Student: A phenylalanine stands out among the leucines and arginines of this site on the ECF RNA polymerase sigma factor SigE, from Rhodanobacteraceae.

The target's sequence is: MSATIVLSQDWTQACAHALAHLQEQWAQSQDGPATDASPWSDGECMRRYRQGDAQAFRTLYARYRDKLHRYALRLAGRASEAEEIFQDVWMAVVHGKDRYEPQASFAAWLFGIAHRRAADRWRVLGRHAPDAIDACGDEEVLEQHAASPLHAPDRLLHNDALGHALIEAVQALPLPQREAFLMKAEGELSLEDIATATGTTRETVKSRLRYAQQKLRDALEPWR

The starting minibinder, 64 residues long, is: MLAFYERELSIAFNALAIQKFLYPGDKAAIARLERIRDRLERAVRREERRERLWRKGIGPKPPA

Computed backbone of the complex, before any changes:
Amino acid sequence: MSATIVLSQDWTQACAHALAHLQEQWAQSQDGPATDASPWSDGECMRRYRQGDAQAFRTLYARYRDKLHRYALRLAGRASEAEEIFQDVWMAVVHGKDRYEPQASFAAWLFGIAHRRAADRWRVLGRHAPDAIDACGDEEVLEQHAASPLHAPDRLLHNDALGHALIEAVQALPLPQREAFLMKAEGELSLEDIATATGTTRETVKSRLRYAQQKLRDALEPWR
Amino acid sequence: MLAFYERELSIAFNALAIQKFLYPGDKAAIARLERIRDRLERAVRREERRERLWRKGIGPKPPA
């Protein structure tokens, strides 16, 4: 039985199975994402993963799982779409491990995949779904009672109006500005990495971040 | 419980991200938000572990 035949017909399915197995191994760790103590750079981890080292994948996954998930959630605005982008990105990592070592940082490569997958998904869905629904103001519930900072320990940030205002401020950013902000803030990407991930220039990224800063400051000023 | 803490953690990360982005010089505010975020991360981890163990037939059912 030829391995070539299996790869040509069920390659995507084999990658999905491999990903699910790797994710389950990560989930069974007692300390979860907080136990990433590997001294290896991201590039070294990817190199080792390409050679079959599943622990190297778990290290990369632990480093980026939460950042990527938060990025996808805030970018898409819907949990189901965020989960699909999240899984598509990790599928692309599994699928592409044998193709090429990234010349850009791993973070730029990973978030570049997220950028392209999000664009593709919205292009398809845009023909069938109203994309503006998540931008509606129905989550902005408080206008006049600006809340002071957090109080109760078991309900930290438990001002529903403030929490909604924070989410809405990010969701109100135009998509290029929202991506740049989230890659910087959640992904911790450099300006150069953001430019690479989004296929633009460092100067365009700086401009997007400047506009995002102004809009976020303006939207949240009543809450100061 | 897990869904509640995940929502609160998402808000804490968003607040911290916005604080660092807009007002990086306010180290006291950043530190306070980091403490809140860290507490919520621990809560989420505890609830995730509890749910995994329950699905394996170990330990009590997690609270809703």

How do they meet?

Tutor: The structures are modelled, and each verdict on binding is predicted from them, not measured. Your phenylalanine is target F181, which joins target L209 and L216 in cradling F21 from the binder's first helix. That helix also runs past target R70 and R74, while the second lies against target L156.

Student: The first round is I36K, in the binder's second helix. What happens?

Tutor: I36 rests against target L156, and the replacement is predicted to impair binding. Lysine finds no lasting partner and the binder shifts, gaining some contacts but losing hydrogen bonds to target L166 and R224. A charge probably suits that leucine poorly. The starting design remains the incumbent.

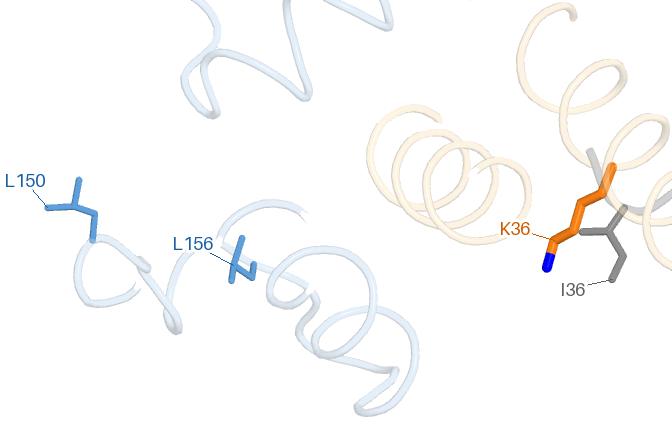
I36K near target L150 and L156, with the old side chain gray, the new one orange and target residues blue. In every panel, a dashed line is a polar contact in that particular model; a bond that most other predictions lack is treated as absent in the text.

Student: What about F13H, in the first helix?

Tutor: F13 lies against target R70. Histidine ranks higher and is carried forward. It keeps that contact and adds a hydrogen bond to the arginine, which plausibly explains the advantage of a polar ring.

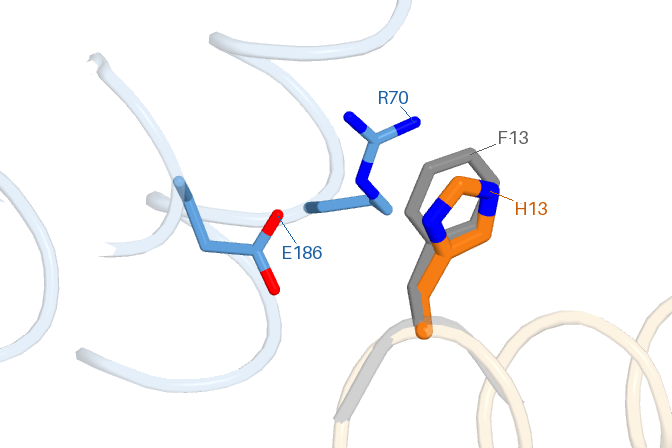
F13H with target R70 and E186.

Student: And I36N?

Tutor: This again removes the isoleucine beside target L156, and the predicted loss is large. The binder can no longer be placed reliably. Since both lysine and uncharged asparagine fare worse, the position seems to need hydrophobicity.

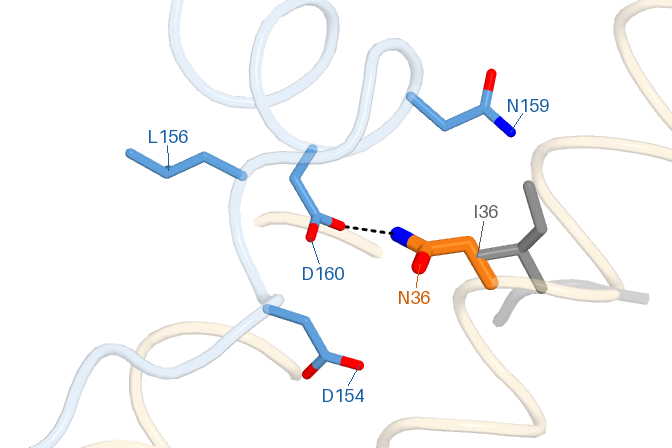
I36N with target D154, L156 and D160.

Student: How does R7M/L22Q fare?

Tutor: In the first helix, R7 grazes target A146, while L22 nestles against target Q213, L216 and R217. The pair is predicted to be severely damaging, leaving no trustworthy binding arrangement. Losing leucine's packing is a plausible cause, though neither replacement is tested alone.

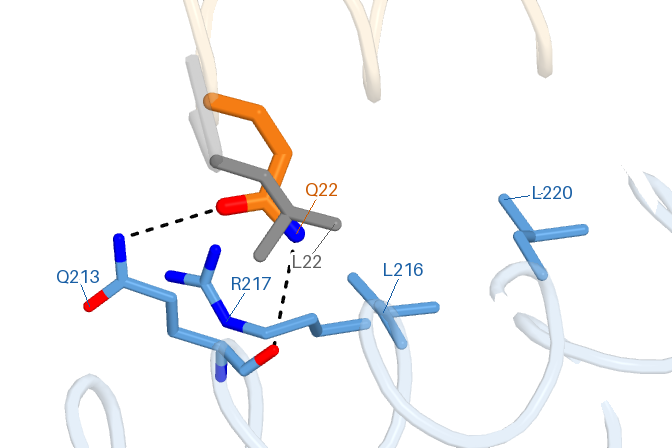
L22Q with target Q213, L216 and R217.

Student: What comes of N14L/E48R?

Tutor: N14, in the first helix, hydrogen-bonds to the backbone of target L166; E48, in the second, has no lasting contact. The pair is predicted to improve binding and joins the incumbent. L14 fits against target R74, L166, I167 and V170, and binder A17 and I18 gain packing. R48 sits near the like-charged target R65, so filling the hydrophobic patch is the likelier explanation, though it is not isolated.

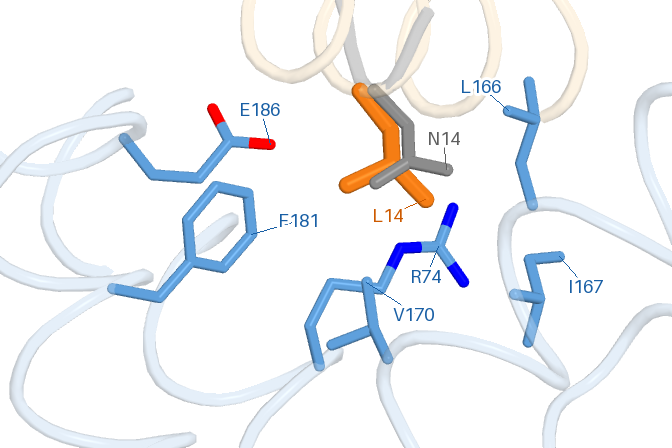
N14L with target R74, L166, I167 and V170.

Student: What does R7T do?

Tutor: R7 has no persistent partner in the incumbent, and the replacement is predicted to be neutral. Threonine finds none either, and is not kept. This tolerance points further toward L22Q as the earlier problem.

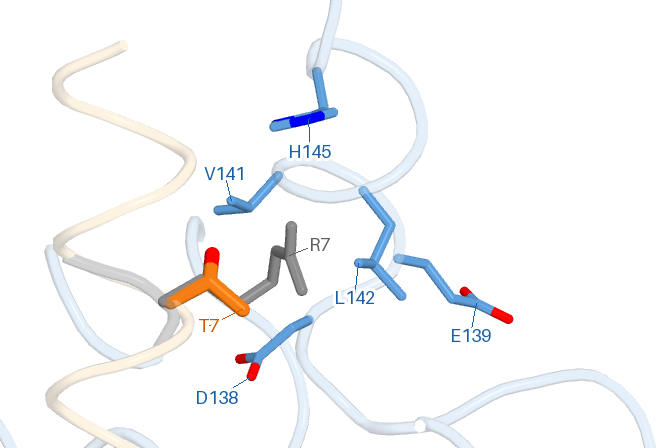
R7T with target D138, E139 and H145.

Student: And Y5F/L14A, both in the first helix?

Tutor: Y5 makes no regular contact, whereas L14 covers the patch around target I167. This design ranks far lower. F5 stays unengaged, A14 only brushes that isoleucine, and the binder shifts, losing hydrogen bonds to target Q213 and A27. Alanine is probably too small to fill the space.

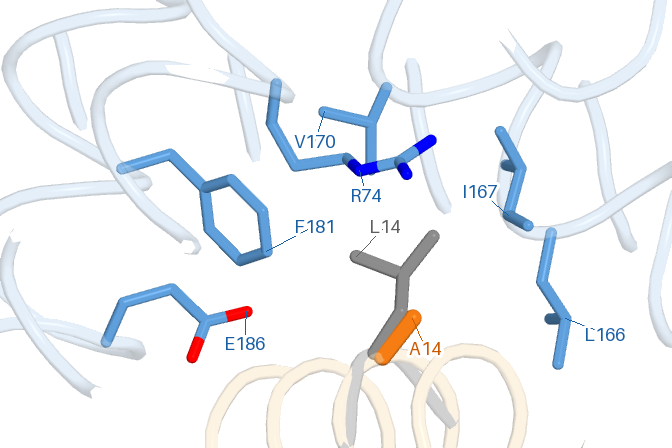
L14A with target L166, I167 and V170.

Student: What about F4R, near the binder's amino terminus?

Tutor: F4 just reaches target H145. Predicted binding is essentially unchanged, so the incumbent stays. Arginine holds no contact, and there was apparently little to lose.

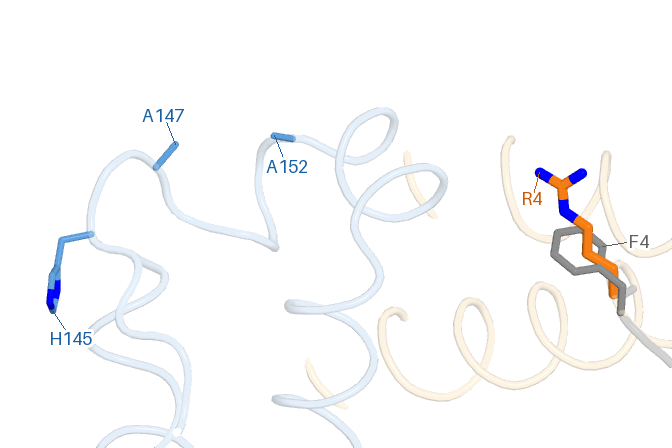
F4R with target H145, A147 and A152.

Student: How about A12V?

Tutor: A12, in the first helix, touches target L156. Valine is predicted to be tolerated but is not adopted. Both it and binder I11 lose touch with that leucine, suggesting those particular contacts are dispensable.

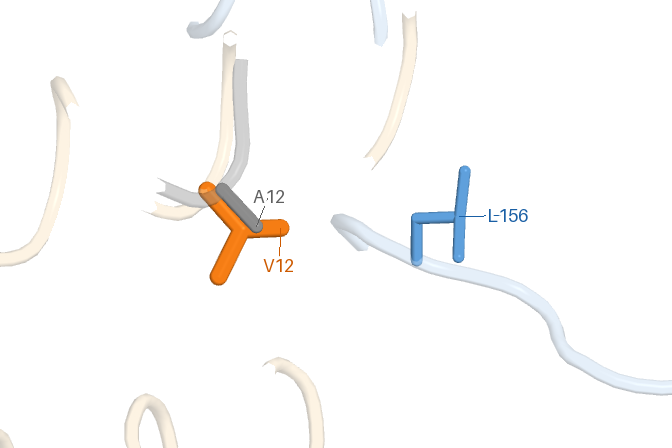
A12V with target L156.

Student: Where does F4Y/I18M land?

Tutor: F4 skims target H145, and I18, further along the helix, sits against target L166, F181 and L220. The pair ranks level with the incumbent, which stays. Tyrosine has no stable partner; methionine keeps isoleucine's contacts and adds target L216, while binder F21 loses target A212. These packing changes may offset each other.

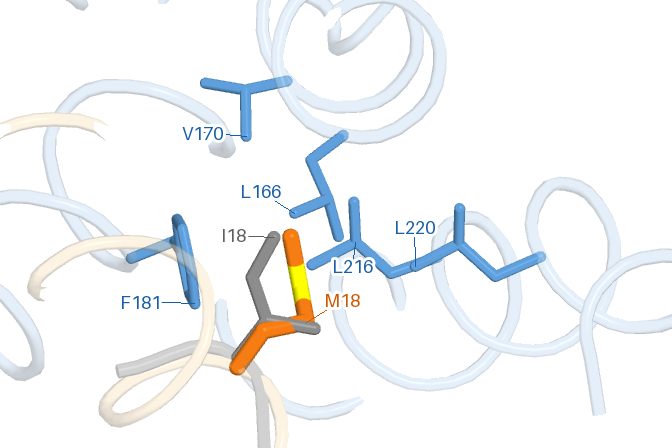
I18M with target L166, F181, L216 and L220.

Student: And L14R/I18L?

Tutor: Both original residues lie on the hydrophobic surface around target L166. The replacements are predicted to be strongly deleterious. The binder docks differently, with R14 forming a salt bridge to target E186 while pressing against the positive target R70, and L18 retaining only target F181. The nonpolar patch probably cannot accommodate arginine, although I18L may contribute.

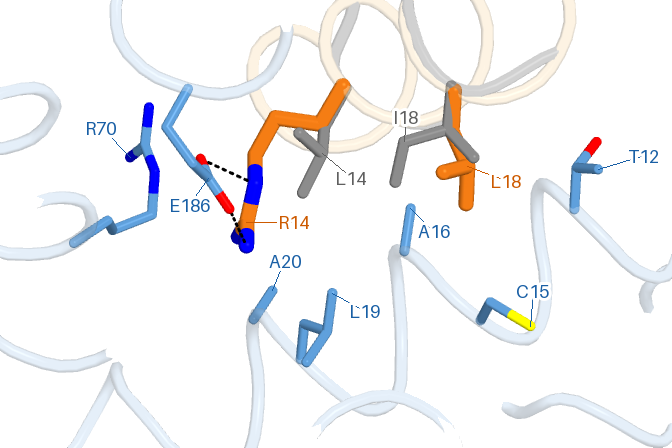
L14R/I18L with target R70 and E186, the old binder overlaid on the new pose.

Student: What follows from F4I/S10R?

Tutor: F4 lightly contacts target H145, and S10, in the same helix, hydrogen-bonds to target R74. There is no clear predicted gain or loss, and neither is kept. I4 is unengaged; R10 lies along target R70 and L73, close to the positive target R74. Binder R7 gains a salt bridge to target D160, so new contacts may balance the repulsion and lost hydrogen bond.

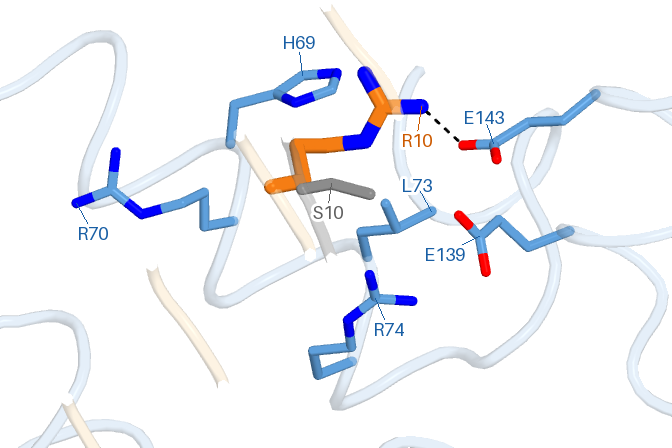
S10R with target R70, L73 and R74.

Student: What about Y23Q, in the binder's loop?

Tutor: Y23 leans on target R224. Glutamine ranks about the same, leaving the incumbent in place. It scarcely reaches the arginine, so the ring's contact seems to contribute little.

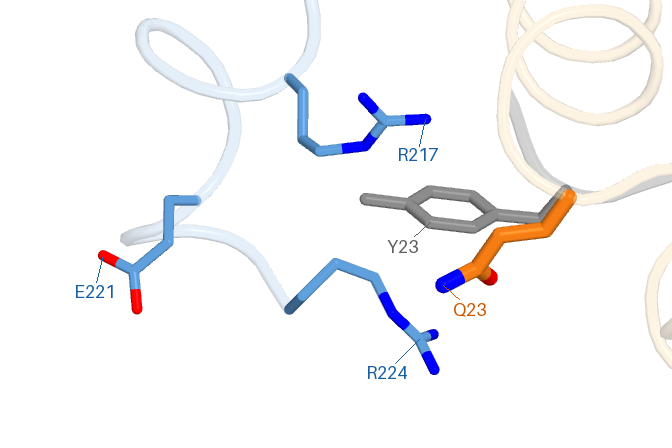
Y23Q with target R217, E221 and R224.

Student: How does A17G/W54R turn out?

Tutor: A17, in the first helix, meets target A185; W54, in the second, has no consistent partner. The pair is predicted to be beneficial and is carried forward. G17 only grazes target F181 and A185, and R54 remains unengaged. The contacts do not explain this result, and neither replacement can take sole credit.

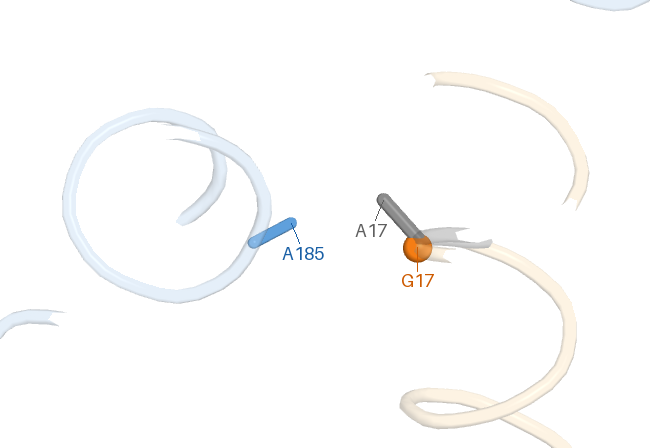
A17G with target A185.

Student: And A12S/R48K?

Tutor: A12 now lacks a lasting contact, and R48 is near target R65. The predicted effect is neutral, so both stay as they are. Serine finds no partner, lysine brushes target Q30, and binder H13 loses its hydrogen bond to target R70, perhaps cancelling any relief from repulsion.

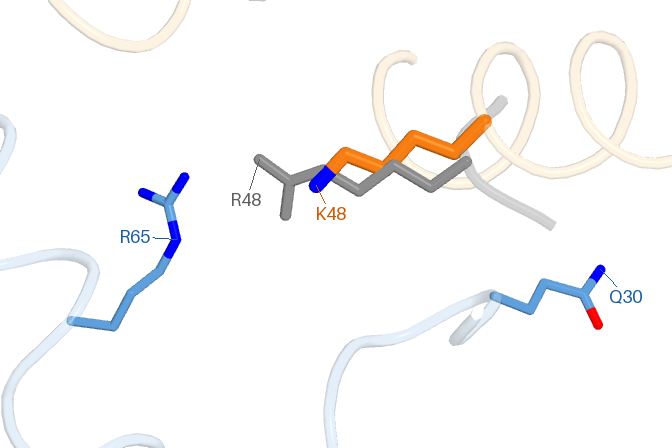
R48K with target Q30 and R65.

Student: What does L40K do, in the second helix?

Tutor: L40 makes only glancing contact with target L156. Lysine is predicted to be tolerated, without displacing the incumbent. It holds no contact, suggesting this position is more peripheral than binder I36.

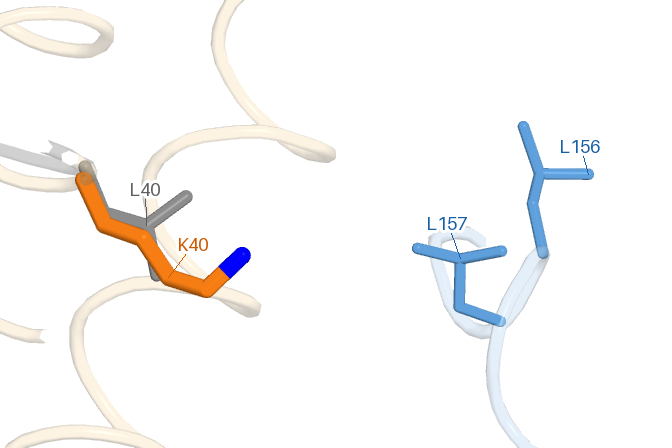
L40K with target L156 and L157.

Student: Which design ranks highest overall?

Tutor: The one carrying F13H/N14L/A17G/E48R/W54R, with a large predicted gain over the start and a confidently modelled interface.

Its sequence is: MLAFYERELSIAHLALGIQKFLYPGDKAAIARLERIRDRLERAVRRERRRERLRRKGIGPKPPA

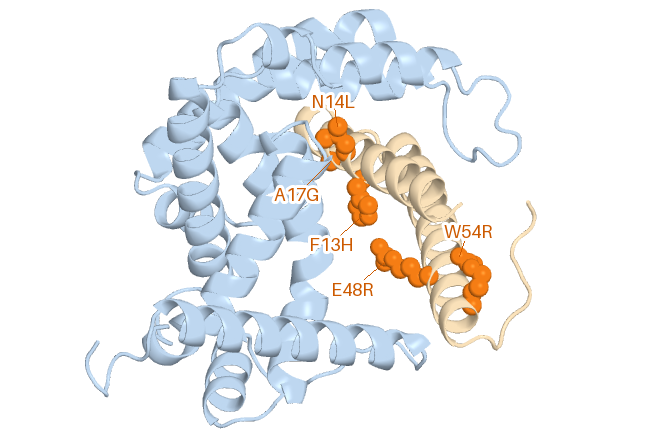
The final complex, with the target pale blue, the binder pale orange and side chains that differ from the start as orange spheres.

Student: So what does this target want from a binder?

Tutor: The predictions favor a helix with a hydrophobic face: leucine at binder position 14 against target L166, I167 and V170, isoleucine or perhaps methionine at 18 against target F181, and F21 and L22 around target L216. Binder F21 is never replaced, so its importance rests on contacts alone. Alongside that face they favor histidine at 13, hydrogen-bonding to target R70, and on the second helix a hydrophobic residue at 36. Glycine at 17 and arginine at 54 are supported only as a pair.

Binder positions 4, 7, 12, 23 and 40 appear more forgiving. The predictions argue against polar or charged residues at 36 and, with less certainty because the replacements come in pairs, against a tiny or positively charged residue at 14 or a polar one at 22.